The target is a T9SS type B sorting domain-containing protein from Flavobacteriaceae.

Target sequence: MVVEDENGCTAEAQINMEFIDIEIPNFFTPNDDGDNDTWVPENLEGFPRARVEVFDRYGRIITQFGHKGEWDGTYNGSLLPTGDYWYTITLDGGRQFVGNVTLYR

Starting binder: DNFRETIARLVVQLPDDSPRQRRRLERFARDVSREITRELGRPVDHEISTEPDGRPSVLLMGDGMSPDEKERVRRIIDRRSAEFLANQ

Predicted complex (target, then binder):
């Protein structure tokens, strides 16, 4: 049997560090099942001047949003089909990310 | 352009809430941001905030970092943190 001392180290200092950056999903399933129904980079709220733009394969801008926005897989209220879409993300310091996201219906 | 983003968060458990500990934290935050500024050759600022659970945090703000820059910054933060923790 192990007896623990009640004199725990309640006064000790600690530092926990985390770099803060976005994480960009490469797919979503906007089918109203409560999972992955919108597309938004994780941690985007930490970048108040972020700008996100989403394009179709013809280069048409589908949606654009800031740090509190998201995309539900529609264009002007119409459901977009399963397929690949492209994004740019420009962050506060000028960093830019370009890639694609797959919409699954 | 002077626009900066939060690039790191250091959540700090102080041994107590005394004015001495608060001054130590302020000095730590300043010294960390200054050393990182020198290392990267561009400004990194700091702000002290409060986490939902009441612990203070040091937010570092600057331009985004490459993987190499993150590794260099991690070494600075680890060393400064170890010094801070050892000198309670």
């Amino acid at each position: 049997m192990v007896v623990e001392d009640e004199n725990g180290c309640t006064a000790e200092a600690q530092i926990n560090m985390e770099f803060i950056d976005i994480e960009i999903p490469n797919f979503f399933t906007p089918n109203d099942d409560g999972d992955n129904d919108t597309w938004v980079p994780e941690n985007l709220e930490g970048f108040p001047r972020a700008r996100v733009e989403v394009f179709d394969r013809y280069g048409r801008i589908i949606t654009q949003f800031g740090h509190k926005g998201e995309w539900d897989g529609t264009y002007n209220g119409s459901l977009l089909p399963t397929g690949d879409y492209w994004y740019t993300i420009t962050l506060d310091g000028g960093r830019q990310f370009v890639g694609n996201v797959t919409l699954y219906r | 352009d002077n626009f900066r983003e939060t690039i790191a968060r250091l959540v700090v458990q102080l041994p107590d809430d005394s004015p001495r500990q608060r001054r130590r934290l302020e000095r730590f935050a300043r010294d960390v941001s200054r050393e990182i500024t020198r290392e990267l050759g561009r400004p990194v600022d700091h702000e002290i905030s409060t986490e939902p659970d009441g612990r203070p945090s040091v937010l570092l703000m600057g331009d985004g970092m490459s993987p190499d820059e993150k590794e260099r910054v991690r070494r600075i933060i680890d060393r400064r943190s170890a010094e801070f923790l050892a000198n309670q």

All structures and binding effects here were computed rather than measured, and they may be mistaken.

The first step was F3W+L10K+P15I+V73I. The binder's F3 had rested against target R49, L10 against I15 and M17, P15 against A13, and V73 against F19. Taken together, the changes appeared to disfavor predicted binding. The variant could not be placed reliably on the target. Putting a charged lysine among greasy side chains was a plausible cause, though any of the four changes could have contributed.

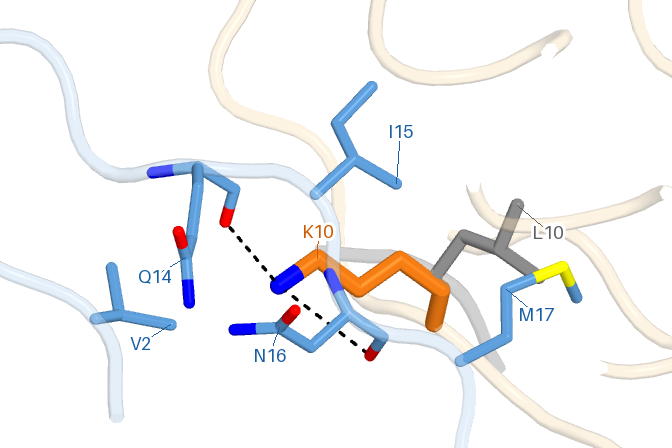
L10K near target I15 and M17, with the old side chain gray, the new one orange and target residues blue. Here and below, any dashes link polar atoms that lie close in one sampled model; some don't hold up in repeat predictions, and the text doesn't count them.

E5V replaced a glutamate on the binder's first strand that touched target F47 and sat near the like-charged D92. After E5V, the binder was predicted to bind much as before. The valine touched target G46 instead, so removing the repulsion was apparently not enough.

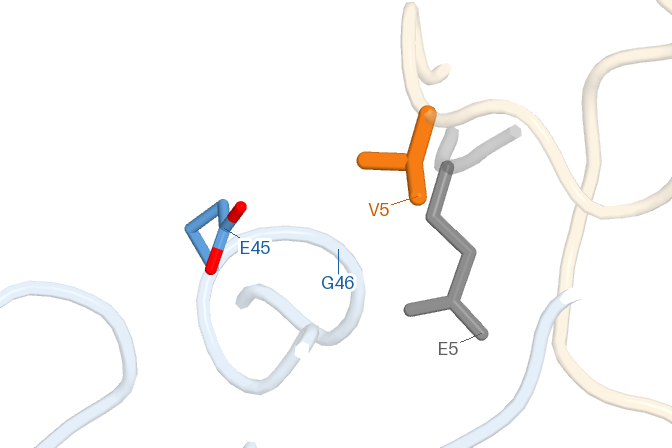
E5V with target E45 and G46, the old binder overlaid on the new pose.

E5L+Q13E+S81Q+Q88M revisited that glutamate. It also altered Q13, whose backbone paired with target Q14, along with S81 beside target I15 and Q88 beside target A13. This set sent predicted binding down relative to the incumbent, the best design so far. No dependable binding arrangement emerged, leaving the cause unclear.

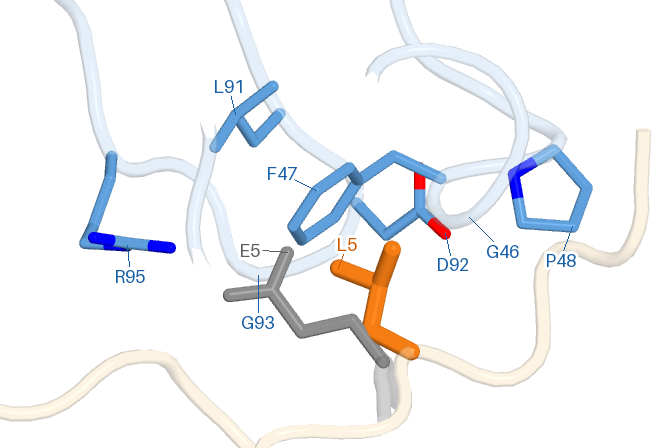
E5L near target F47 and D92, the variant overlaid on the earlier pose.

R9Y+V11H changed two strand residues whose backbones paired with target E18 and N16, respectively. R9 also formed a salt bridge with E18. Introduced into the binder, the pair lowered the predicted affinity. The binder's placement became uncertain, perhaps through loss of the salt bridge or a poor fit of either ring.

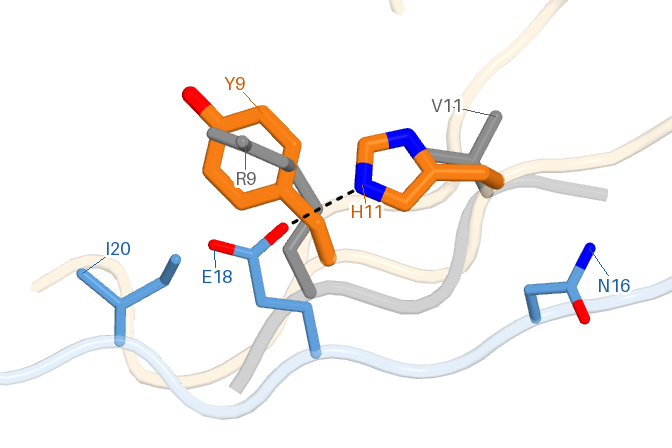
R9Y+V11H with target N16, E18 and I20.

Next came F3S+E5W+Q13R+G64A. F3, E5 and Q13 had touched target R49, F47 and Q14, respectively, while G64, in a loop, only grazed target R95. With these in place, the binder appeared to match the incumbent in predicted binding. W5 spread over target G46 through R49 and D92, A64 met F47 and L91, and R13 kept the backbone pairing. S3 merely brushed target P48, so gains and losses may have canceled.

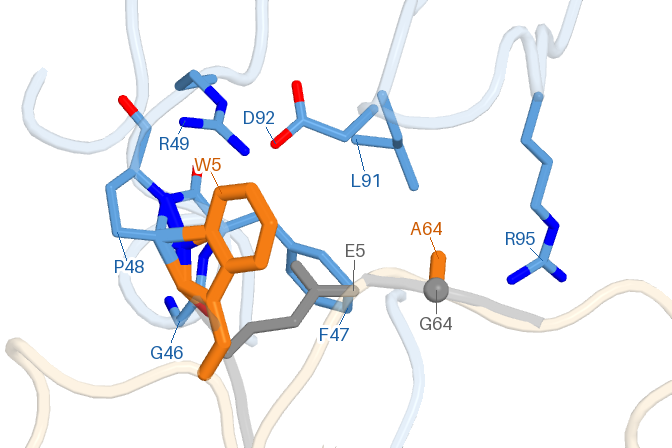
E5W+G64A with target F47, R49, L91 and D92, the old binder overlaid on the new pose.

G64F put a ring on that same loop glycine near target R95. Taken on its own, it appeared binding-neutral in the prediction. The phenylalanine reached target D21, L91, R95 and F97, but the cost of giving up a flexible glycine may have offset those contacts.

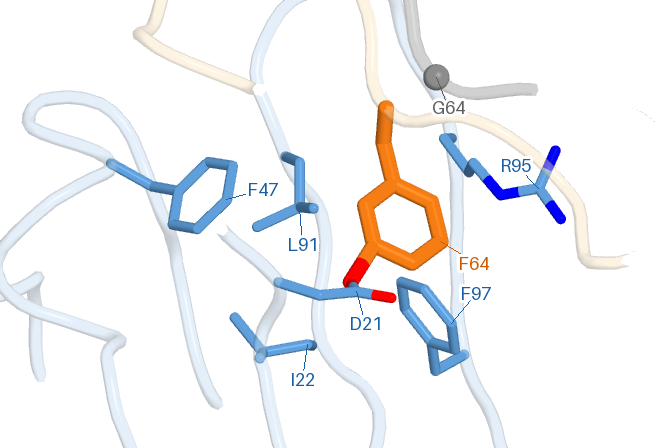
G64F with target D21, L91, R95 and F97.

K70H replaced a lysine on the binder's second helix that lay against target F19 and formed a salt bridge with D21. After K70H, the binder was expected to bind more loosely. It found no well-defined position, and histidine, shorter and mostly uncharged, probably could not maintain the bridge.

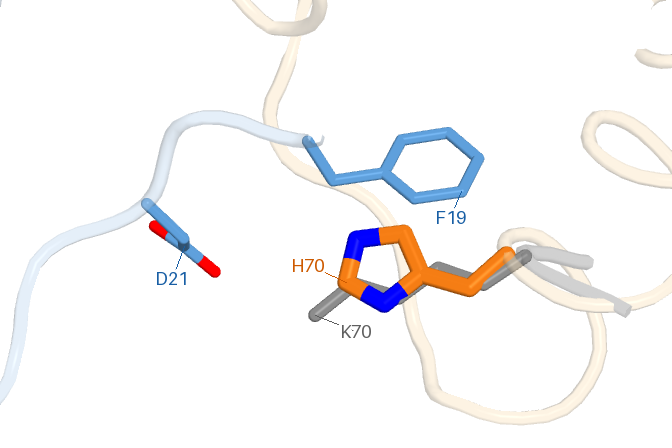
K70H with target F19 and D21.

E5I returned to the glutamate beside target F47 and D92. It sent predicted binding sharply up and became the incumbent. The binder shifted, and I5 paired its backbone with target I22 while nestling against I22, I24 and F97. Binder D1 hydrogen-bonded to target N26 and binder N2 met I24 and P25, though binder M65 left F19. The strand pairing had in effect lengthened. Isoleucine's branched shape favors strands, and its extra carbon may have filled a hydrophobic patch that valine could not.

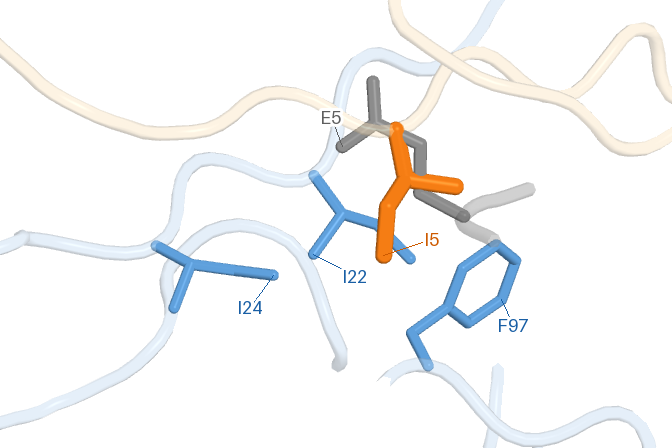
E5I with target I22, I24 and F97, the old binder overlaid on the new pose.

I5Y+E47Y altered that newly seated isoleucine and the binder's E47, on its second strand, which hydrogen-bonded to the backbone of target G93. Introduced together, they severely compromised the predicted affinity. The binder moved again: Y5 went to target E45 and G46, Y47 made no lasting contact, and D1 and N2 lost their hold. Tyrosine may have been too bulky for the isoleucine's site, although the second change could share the blame.

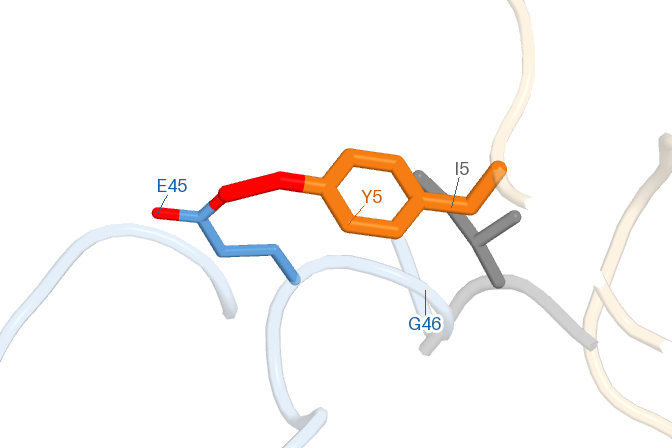
I5Y with target E45 and G46, the old binder overlaid on the new pose.

D1T+K70R changed the terminal residue, whose backbone bonded to target N26, and the lysine touching target F19 and D21. With both in place, the binder was predicted to perform about like the incumbent. These contacts all survived, as would be expected of a backbone bond and a swap between long, positive side chains.

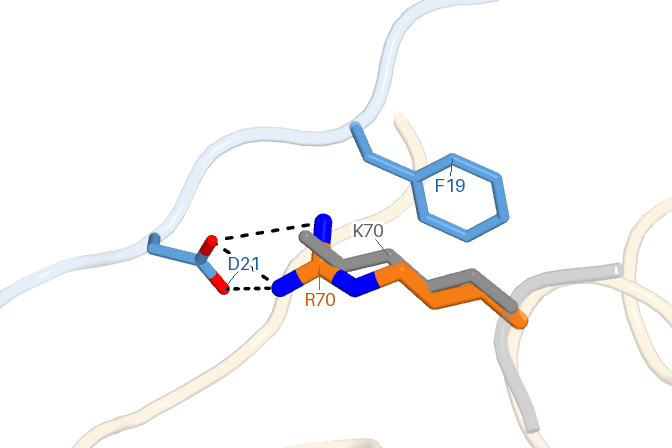
K70R with target F19 and D21.

V11Y replaced a valine whose backbone paired with target N16. Taken on its own, it appeared to strongly disfavor predicted binding. Y11 kept the pairing and added a hydrogen bond to target E18, but the binder shifted. D1 and N2 lost their contacts, while F3 and I5 turned toward target N43, E45 and G46. That distant disruption likely outweighed the new bond, though the local contacts did not explain it.

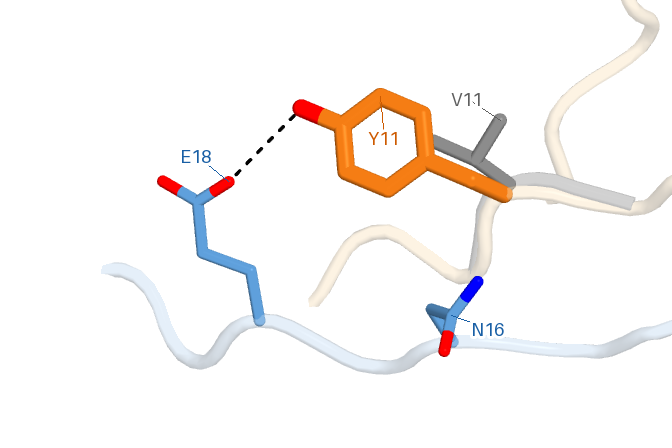
V11Y with target N16 and E18, the old binder overlaid on the new pose.

In F3H+I7Y+R9I+Q88F, the first three residues paired with target I24, I20 and E18, respectively. F3's ring also covered I24, I7 touched I22 and F47, and R9 bridged to E18 and leaned on I20. Q88 just skimmed target A13. After these changes, predicted binding stayed roughly as before. The backbone pairing held, Y7 additionally reached target L91 and F97, and F88 settled against A13. Those gains may have balanced the loss of the ring contact at position 3 and the salt bridge at position 9.

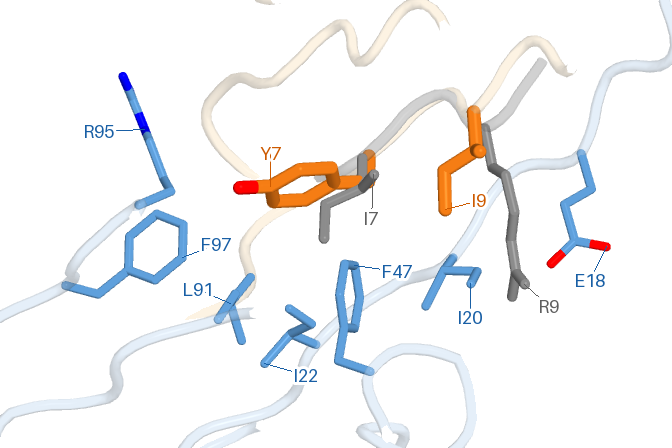
I7Y+R9I with target E18, I20, I22, F47, L91 and F97.

I7F changed only the isoleucine that paired with target I20 and touched I22 and F47. It brought predicted binding down. F7 kept those contacts and added target L91, while binder R4 lost touch with target D21. The ring may have strained the neighboring strand, a cost that companion changes could have masked for tyrosine.

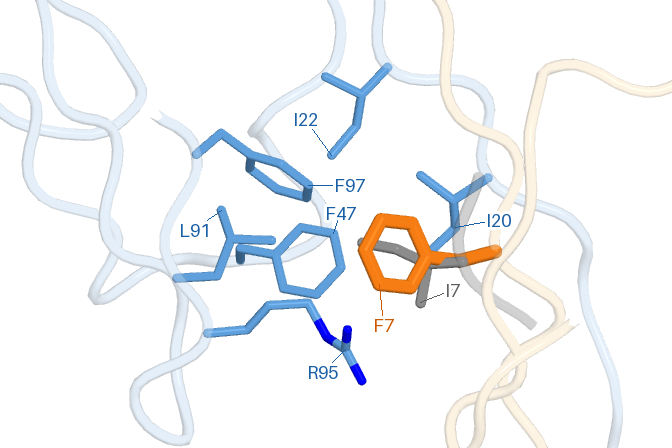
I7F with target I20, I22, F47 and L91.

F3Y+D63G altered the phenylalanine on target I24 and an aspartate on the binder's third strand that had no persistent target contact. Introduced into the binder, the pair improved the predicted affinity and was carried forward. Y3 stayed paired with I24, lay against target N26 and hydrogen-bonded to N100, while binder D1 paired with N26's backbone. The hydroxyl may have secured this end of the strand, though G63, still clear of the target, could have helped indirectly.

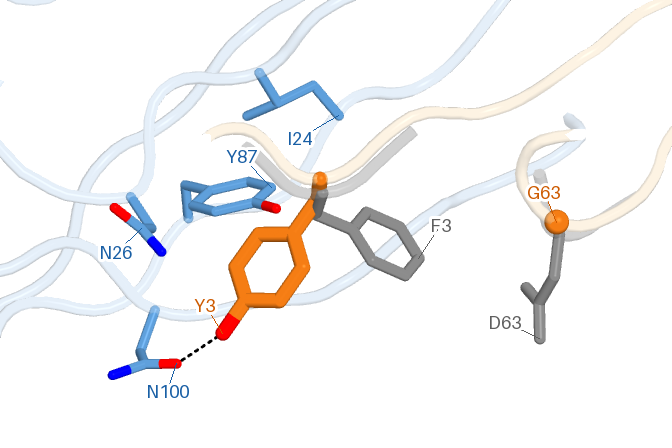
F3Y+D63G with target I24, N26, Y87 and N100.

Y3M+R9I+V11Y+E47S replaced that tyrosine beside target N26 and N100. It also changed R9, which touched target E18, I20 and G46; V11, paired with target N16; and binder E47, against target G93. With all four in place, the binder was predicted to outbind the incumbent, and so replaced it. M3 tucked against target I24, Y87 and V98, I9 against I20 and F47, and S47 against D92. Y11 leaned on target E18 and hydrogen-bonded to it. Binder D45 and L59 also met target R95 and F47, and N2 bonded to target N26 as D1's pairing lapsed. Broader hydrophobic contact may have helped, and removing R9 perhaps freed E18 for the previously costly tyrosine, but no single change could be credited.

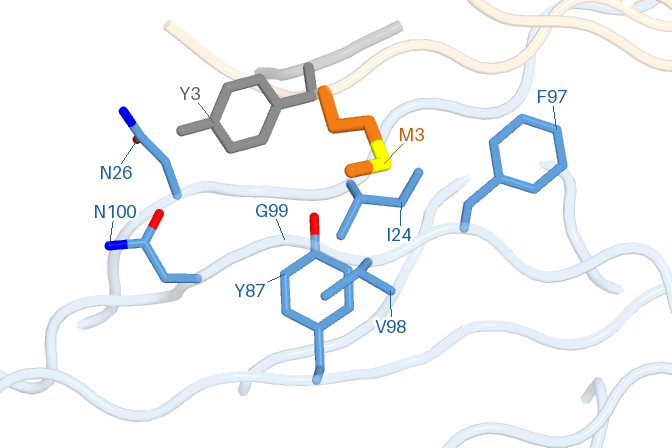
Y3M with target I24, Y87 and V98.

I7M replaced the isoleucine paired with target I20 and touching F47. Taken on its own, it appeared to cut predicted binding steeply. M7 retained both contacts, but binder M3 lost target Y87 and V98, and binder I5 lost I24. As with phenylalanine, the damage appeared farther along the strand, suggesting that isoleucine's compact branching helped keep it seated.

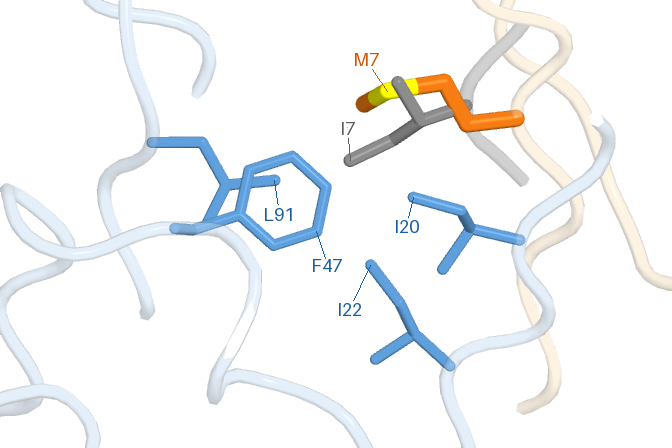
I7M with target I20, I22, F47 and L91.

The best design thus came from the fifteenth step and was predicted to bind far better than the start. It carried F3M+E5I+R9I+V11Y+E47S+D63G.

Final binder: DNMRITIAILYVQLPDDSPRQRRRLERFARDVSREITRELGRPVDHSISTEPDGRPSVLLMGGGMSPDEKERVRRIIDRRSAEFLANQ

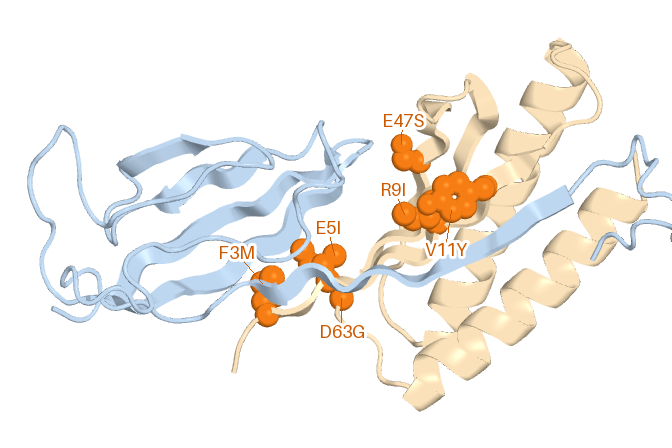
The whole final complex, with the target pale blue, the binder pale orange and changed side chains as orange spheres.

The predictions favored a long binder strand whose odd-numbered positions, 3 through 13, paired with the target's backbone from I24 to Q14. Position 5 did best with isoleucine, against target I22, I24 and F97, and position 7 preferred isoleucine beside target F47. Methionine at 3, isoleucine at 9 and tyrosine at 11 were favored as part of a group. On the strand's other face, binder A8, L10 and V12 joined helix residues such as V73, I77 and F84 in covering target I15, M17 and F19 with hydrophobic side chains. Position 70 suited lysine or arginine, able to reach target D21.

The predictions argued against phenylalanine or methionine at 7, histidine at 70 and tyrosine at 11 on its own, and less directly against tyrosine at 5. Extra contacts offered little when they came with a loosening of the strand's N-terminal end.